Designing a minibinder against Leptospira YbeY

The target is endoribonuclease YbeY from Leptospira borgpetersenii serovar Hardjo-bovis, a member of a bacterial enzyme family involved in ribosomal RNA maturation. The site combines a target strand running from Cys18 to Val25 with neighboring helices that carry Val85, Phe103, Tyr104 and Leu140.

Target sequence: MIFNCGILFRKELKDFPCELGLLLVGDSDMRKINRLRRGKDKTTDVLSFPLEFDSAPLQNVLQKRTGFDSNSLPPIALGEIVISVDTLEKQAVEIGHSVKDEFYRLLVHGFLHLLGYDHERGEEEERIMKLKEDECLEILQEL

The starting binder has 66 residues. Its first strand pairs with the target strand, and its first helix lies against the target helices.

Starting binder sequence: RLRMYVYMDSSLSRKARREFAELLVEAAKKLREQGLDVSLTIEFEGDDDNERVEVDGDTIRFSFDN

The predicted pose of the binder on its target:
Amino acid sequence: MIFNCGILFRKELKDFPCELGLLLVGDSDMRKINRLRRGKDKTTDVLSFPLEFDSAPLQNVLQKRTGFDSNSLPPIALGEIVISVDTLEKQAVEIGHSVKDEFYRLLVHGFLHLLGYDHERGEEEERIMKLKEDECLEILQEL
Amino acid sequence: RLRMYVYMDSSLSRKARREFAELLVEAAKKLREQGLDVSLTIEFEGDDDNERVEVDGDTIRFSFDN
Repeated sequence: MIFNCGILFRKELKDFPCELGLLLVGDSDMRKINRLRRGKDKTTDVLSFPLEFDSAPLQNVLQKRTGFDSNSLPPIALGEIVISVDTLEKQAVEIGHSVKDEFYRLLVHGFLHLLGYDHERGEEEERIMKLKEDECLEILQEL
Repeated sequence: RLRMYVYMDSSLSRKARREFAELLVEAAKKLREQGLDVSLTIEFEGDDDNERVEVDGDTIRFSFDN
């Protein structure tokens, strides 16, 4: 197809300042966070807490800012990503990935959720998210 | 212009903190090569100070309490 969403994604991030938080924790703190925020008393590999999206792509937020000088607006607060390094290390062994590759996989996954991608809304949205994950990981793995 | 505020809690060993900080710096460099301006502020939960690593363009700063 004609236009790659990855190109549009990079252009939009250049034009509008964004910010996010990343917390690296162990399984004990992840279990506490998962219990408090999701009601699940167990660890997991990654949690994402978007601030301004109900799973719409970032384009919707940017449409609301169209016509404003980007320097006159505060940075877009995307939210927070929490990753358990304990679970990440276990998963790297289980899958046969390096710790580096698994870390980047979880980081990209969490980041796309903050941008409003959601693989749970249907097959087309799952396909779109997988395409974006592959594009981002290709960038991080080149060298 | 993406600003990442990274916090690593005390459950991470010093070795792990260094490894993940290096991976984040590497990722930011790769993204900047692709034209995405990324800045990092990495803070470590510690006993005696608020060590920080700041990356802004080609500049890397280390900060310590006196």

Nothing here was assayed: all structures and effects on binding are a model's predictions. Each variant edits the baseline, the best binder so far, and is compared with it.

1. Under Arg3 to Asn, Tyr7 to Arg, Asp9 to Leu and Glu33 to Arg, the interface is predicted to become weaker. Positions 3, 7 and 9 keep their backbone hydrogen bonds to the target strand, and position 33 makes no steady contact before or after. Leu9 removes a negative charge beside target Asp29, and both it and Arg7 reach target Leu23. However, contacts with target Leu13, Phe111 and Tyr104 are lost elsewhere. No single edit can be blamed.

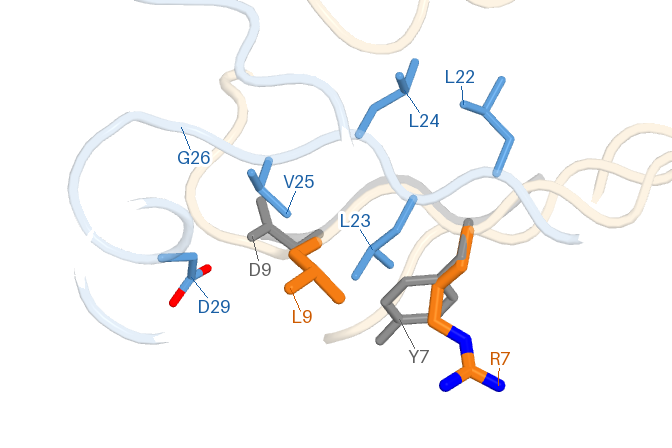
Asp9 to Leu and Tyr7 to Arg near target Leu23, Val25 and Asp29, with old side chains in gray, new ones in orange and target residues in blue. These views use one predicted model apiece and draw its polar contacts as dashes; the text goes by what most predictions agree on, which may be fewer bonds.

2. The variant with Arg1 to Val and Phe20 to Tyr is predicted to preserve affinity. Val1 keeps the backbone bonds at the binder's tip and adds contact with target Pro17. On the helix, Tyr20 sits where Phe did, among target Leu24, Val85, Leu88, Val99 and Phe103. Its hydroxyl bonds to target Glu89, perhaps only replacing bonds to water.

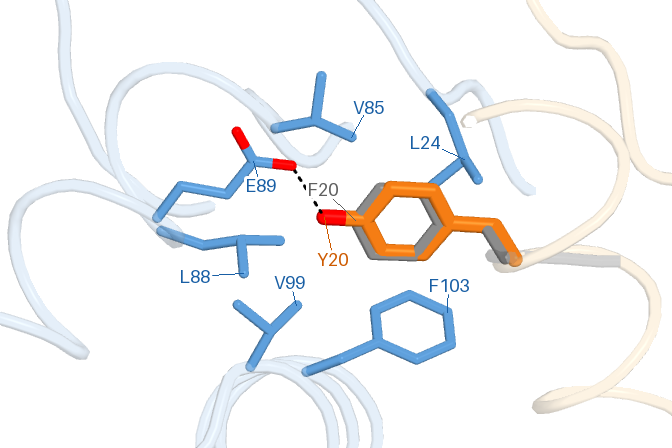
Phe20 to Tyr among target Leu24, Val85, Leu88, Glu89, Val99 and Phe103.

3. Introduce Arg1 to Lys and Leu24 to Arg, and the model gives a steep decline in binding. It can no longer place the binder reliably, so there are no new contacts to read. Lys is a mild substitute for Arg. The likelier culprit is Arg24, which puts a charge where the binder's leucine lay against hydrophobic target Leu22 and Phe103.

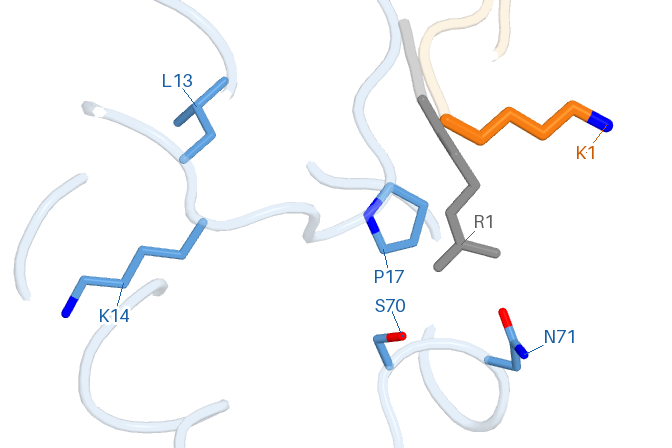
Arg1 to Lys with target Leu13, Lys14 and Pro17.

4. Arg3 to Gln and Leu24 to Phe render the binder less potent in the prediction. Gln3 retains the strand bonds and the contact with target Glu19, but gives up a positive charge beside that acid. Phe24 keeps target Leu22 and Phe103 and adds target Leu24, while contacts with target Leu13, Phe111 and Tyr104 disappear. The larger ring may shift the helix, though neither edit is isolated.

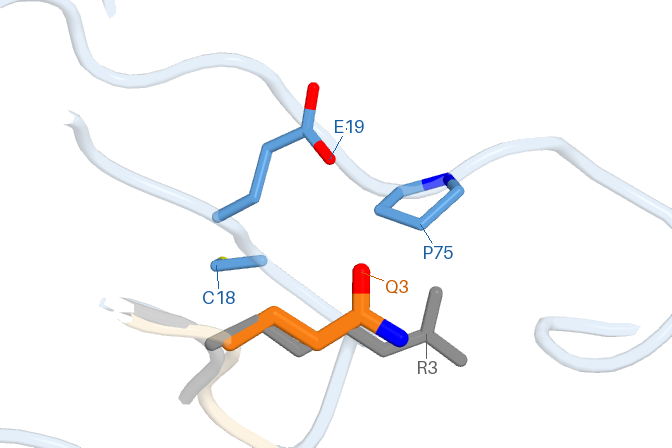
Arg3 to Gln beside target Cys18, Glu19 and Pro75.

5. It seems from the model that Val6 to Ile and Met8 to Gln are unfavorable to binding. These strand positions still touch target Leu22 and Leu24, respectively, but the binder loses contact with target Leu13 and Phe111. Extra bulk at position 6 could be responsible, as could a polar amide against a leucine.

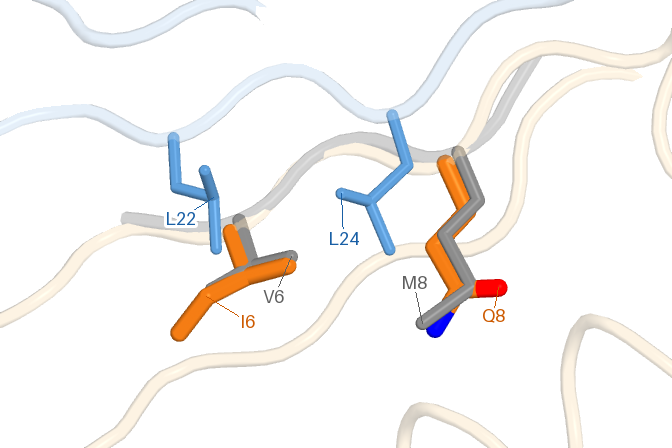
Val6 to Ile and Met8 to Gln against target Leu22 and Leu24.

6. Together, Arg1 to Ser, Ala27 to Leu, Lys30 to Phe and Leu36 to Glu are a predicted gain for binding. Leu27 keeps target Tyr104 and reaches target Leu140. Phe30 removes a positive charge near target Lys100 and spreads across target Ile139, Leu140, Glu142 and Leu143. Ser1 and Glu36 both give up target Leu13, and the Phe111 contact goes too. Better hydrophobic coverage of the target's C-terminal end plausibly outweighs these losses. All four edits enter the baseline.

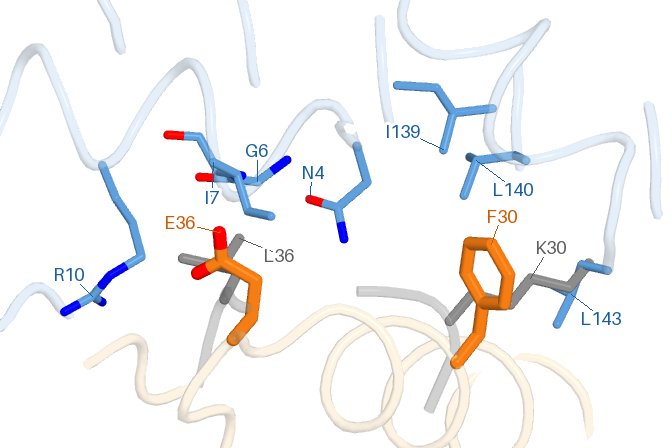
Lys30 to Phe and Leu36 to Glu with target Asn4, Ile7, Ile139, Leu140 and Leu143.

7. Under Glu19 to Lys, Leu27 to Ala, Phe30 to Ile and Leu31 to Asn, the modelled interface becomes weaker. Lys19 turns a repulsion with target Glu89 into a salt bridge. But Ala27 no longer reaches target Leu140, Ile30 only grazes target Leu143, and Asn31 merely brushes target Gly6. The salt bridge apparently cannot make up for the lost packing at positions 27 and 30.

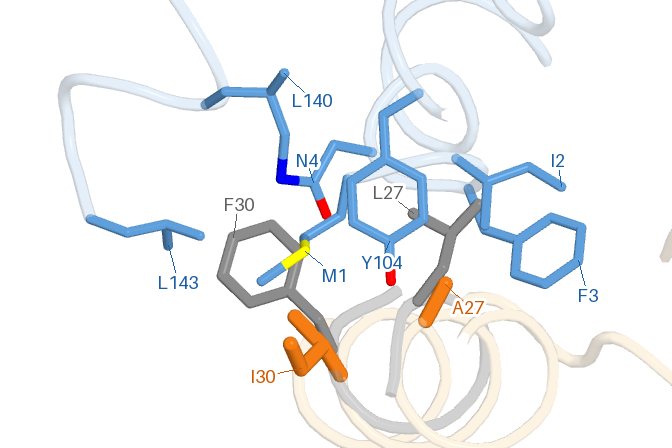
Phe30 to Ile and Leu27 to Ala near target Tyr104, Leu140 and Leu143.

8. The variant with Tyr5 to Asn and Asp9 to Leu is computed to be affinity-preserving. Asn5 loses side-chain contact with target Glu19 but keeps both backbone bonds, which suggests the ring is dispensable. Leu9 relieves the repulsion with target Asp29 and adds contact with target Leu23, and binder Ser11 bonds to that aspartate. Either these changes are small or they cancel.

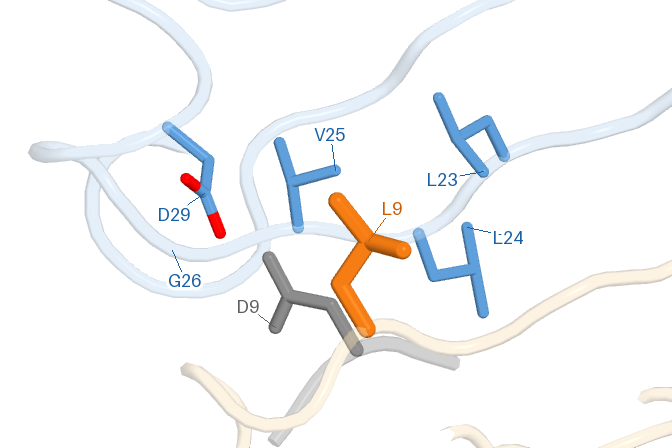
Asp9 to Leu near target Leu23, Val25 and Asp29.

9. Introduce Tyr7 to Thr and Leu12 to Val, and the prediction shows no real shift in binding. Threonine suits a strand, and Thr7 keeps the backbone pairing while touching target Leu23. In the following loop, the smaller Val12 still reaches target Leu24, Val25 and Val85. Binder Ser11 again bonds to target Asp29.

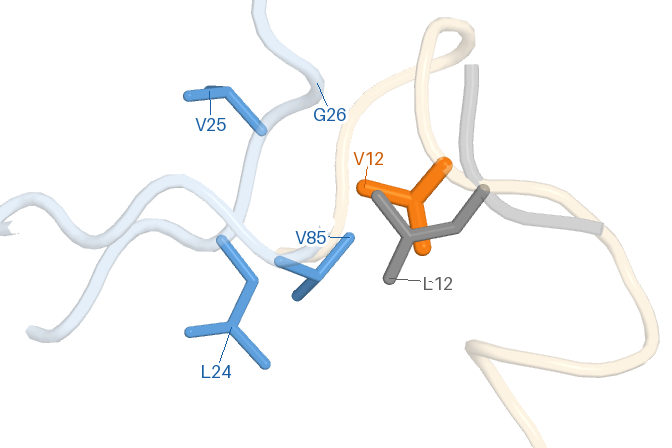
Leu12 to Val against target Leu24, Val25 and Val85.

10. Asp9 to Leu and Leu23 to Glu leave the binder's predicted potency about where it was. Leu9 again removes the charge beside target Asp29. On the helix, Glu23 gives up target Phe103 for a hydrogen bond to target Tyr104 and a salt bridge to target Lys100. Binder Glu26 loses its own bridge to that lysine, so the new pairing looks like an exchange.

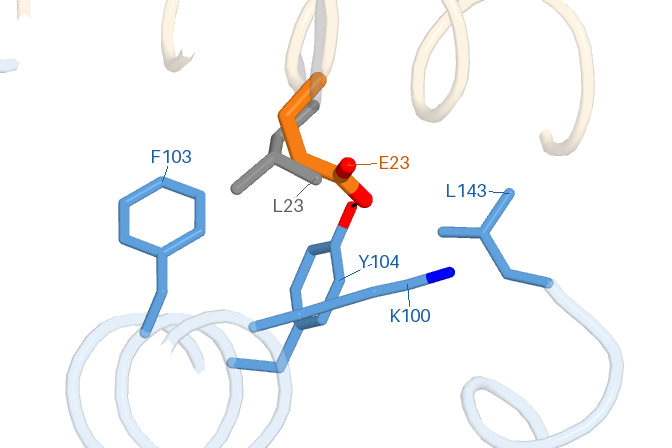
Leu23 to Glu near target Lys100, Phe103 and Tyr104.

11. It seems that Ser1 to Gly and Leu2 to Phe are inconsequential for modelled binding. Gly1 keeps the bond to target Cys18, which needs only backbone. Phe2 retains target Cys18 and Leu20 and extends to target Phe111, but recovering that contact brings no evident benefit.

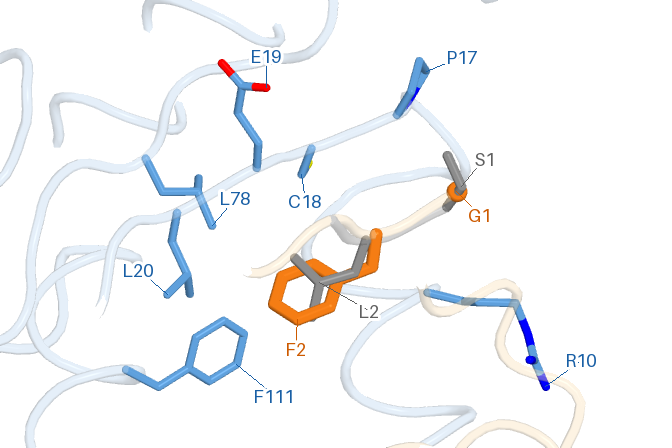
Leu2 to Phe and Ser1 to Gly near target Cys18, Leu20 and Phe111.

12. Tyr5 to Met with Val6 to Phe is a large predicted loss for binding. Met5 keeps its backbone bonds and loses target Glu19, as Asn5 did without apparent harm. Suspicion therefore falls on Phe6. It still touches target Leu22, but binder Leu2 comes off target Leu20, as though the ring were disturbing the fit along the strand.

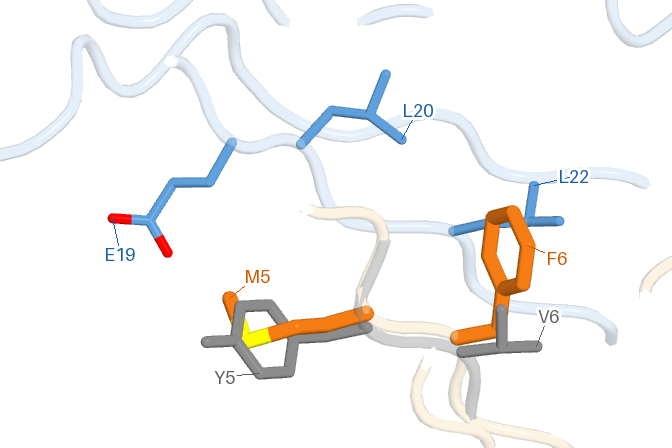
Tyr5 to Met and Val6 to Phe beside target Glu19, Leu20 and Leu22.

13. Under Tyr7 to Glu, Asp9 to Ala, Phe20 to Leu and Glu26 to Arg, the computed interface is neither stronger nor weaker. Glu7 and Ala9 maintain the strand pairing, and Ala9 ends the repulsion with target Asp29. Leu20 loses target Leu88 and Val99 but holds target Leu24, Val85 and Phe103, which may be the essential part of its pocket. Arg26 trades the salt bridge with target Lys100 for a bond to the backbone of target Leu143.

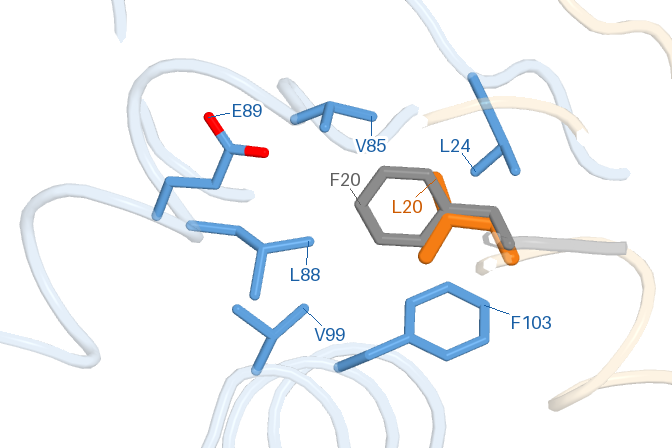
Phe20 to Leu among target Leu24, Val85, Leu88, Val99 and Phe103.

14. The variant with Leu2 to His and Phe20 to Tyr is expected to preserve affinity. His2 leaves target Leu20 for target Phe9 and Pro17 and bonds to the backbone of target Cys18, which binder Ser1 releases. Tyr20 again keeps the hydrophobic contacts and bonds to target Glu89 without a detectable advantage.

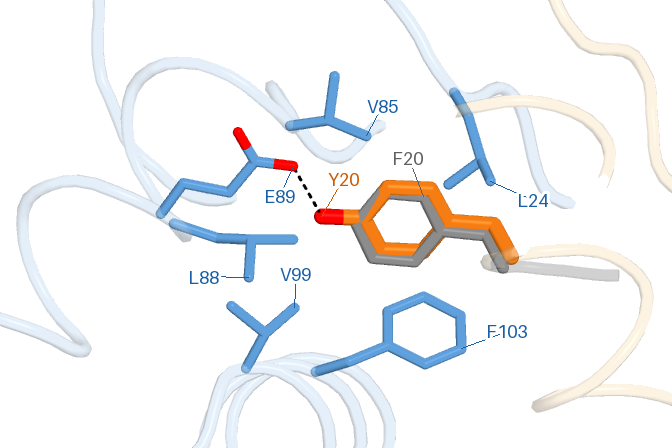
Phe20 to Tyr with target Val85, Leu88, Glu89 and Phe103.

15. Introduce Val6 to Phe and Phe30 to Leu, and predicted binding falls sharply. Phe6 stays on target Leu22, but binder Leu24 loses that residue, and binder Leu2 again loses target Leu20. Leu30 keeps only target Leu143 from the patch the ring covered. Both edits may hurt, though Phe6 is the one shared with the large loss in variant 12.

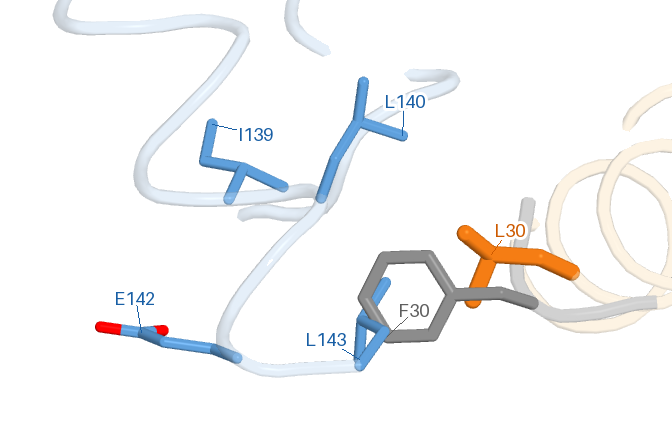
Phe30 to Leu near target Ile139, Leu140, Glu142 and Leu143.

16. Val6 to Leu and Glu36 to Phe render the binder less potent, according to the model. Leu6 adds target Leu24 to its contact with target Leu22. Phe36 rests on target Phe9, whereas the glutamate only skimmed target Asn4 and Ile7. These added contacts do not explain the decline. Still, every enlargement of Val6 has accompanied a loss, suggesting that space there is tight.

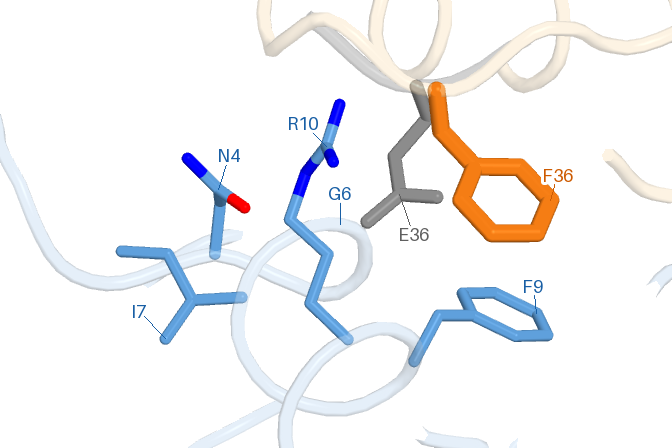
Glu36 to Phe near target Asn4, Ile7 and Phe9.

17. It seems that Leu12 to Val and Asp49 to Gly are favorable to predicted binding. Val12 keeps target Leu24, Val25 and Val85, while position 49, in the binder's third strand, has no steady target contact in either form. Elsewhere, binder Arg3 gains target Pro75, Tyr7 gains target Leu23, and Ser11 bonds to target Asp29. Val12 brought no gain alongside Thr7 in variant 9, so an indirect effect of Gly49 is possible, but the contacts do not settle the cause. Both edits join the baseline.

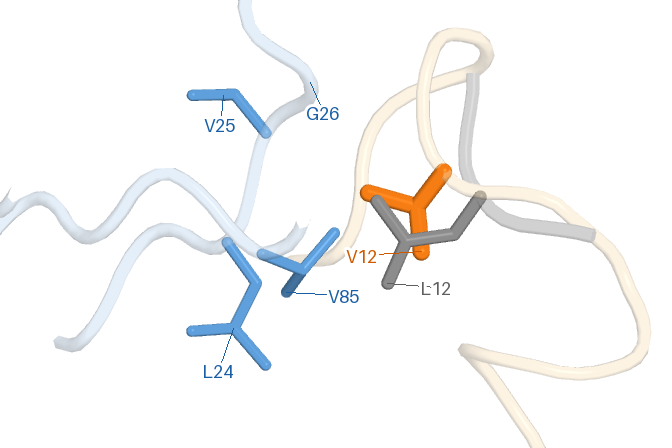
Leu12 to Val beside target Leu24, Val25, Gly26 and Val85.

18. Leu2 to Phe with Glu26 to Arg is binding-neutral in the model. Phe2 touches target Cys18 and Leu20, just as leucine did. Arg26 again swaps the bridge to target Lys100 for a bond to the backbone of target Leu143, and binder Glu36 pairs with target Arg10. These charge pairs appear interchangeable.

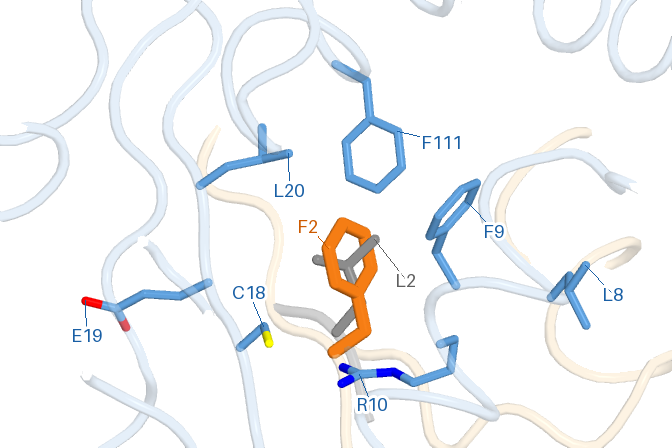
Leu2 to Phe near target Cys18, Leu20 and Phe111.

19. Under Arg3 to Met and Phe20 to Leu, the predicted interface stays about as strong. Met3 keeps the backbone bonds and the contacts with target Glu19 and Pro75, so a positive charge seems unnecessary here. Leu20 once more gives up target Leu88 and Val99 while holding target Leu24, Val85 and Phe103.

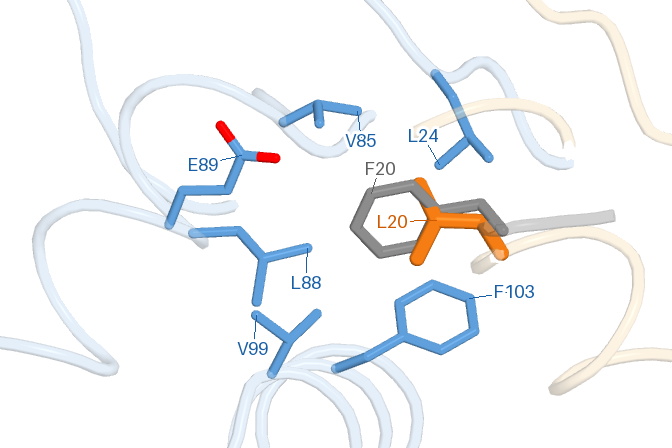
Phe20 to Leu with target Leu24, Val85 and Phe103.

The best design overall is variant 17, which carries Arg1 to Ser, Leu12 to Val, Ala27 to Leu, Lys30 to Phe, Leu36 to Glu and Asp49 to Gly. It is predicted to bind far better than the starting binder, with a confidently modelled interface.

Final binder sequence: SLRMYVYMDSSVSRKARREFAELLVELAKFLREQGEDVSLTIEFEGDDGNERVEVDGDTIRFSFDN

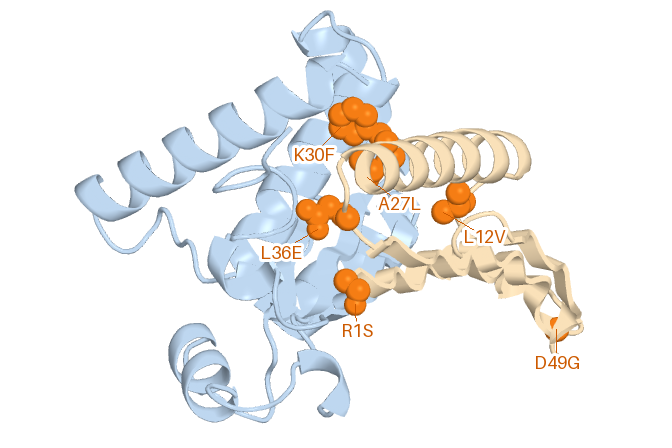
The whole final complex, with the target in pale blue, the binder in pale orange and side chains that differ from the start as orange spheres.

For this target, the predictions favor a binder strand whose backbone pairs with target Cys18, Leu20, Leu22 and Leu24 through positions 1, 3, 5, 7 and 9. These positions accept varied side chains, although the variants with Asn or Gln at 3 did worse. The side chains between them meet target leucines, where the favored choices are a small valine at 6, methionine at 8 and, in the next loop, a compact hydrophobe such as valine at 12.

On the binder's helix, the predictions favor Phe, Tyr or Leu at 20 against target Leu24, Val85 and Phe103, and leucine at 24 against target Phe103. They also favor leucine at 27 against target Tyr104 and phenylalanine at 30 across target Ile139, Leu140 and Leu143. They argue against bulk at 6, a polar residue at 8, charge or a large ring at 24, and smaller side chains at 27 and 30, though each was tested only alongside other edits. Added salt bridges and hydrogen bonds around the rim show little predicted benefit, so backbone pairing and well-fitted hydrophobic packing come first.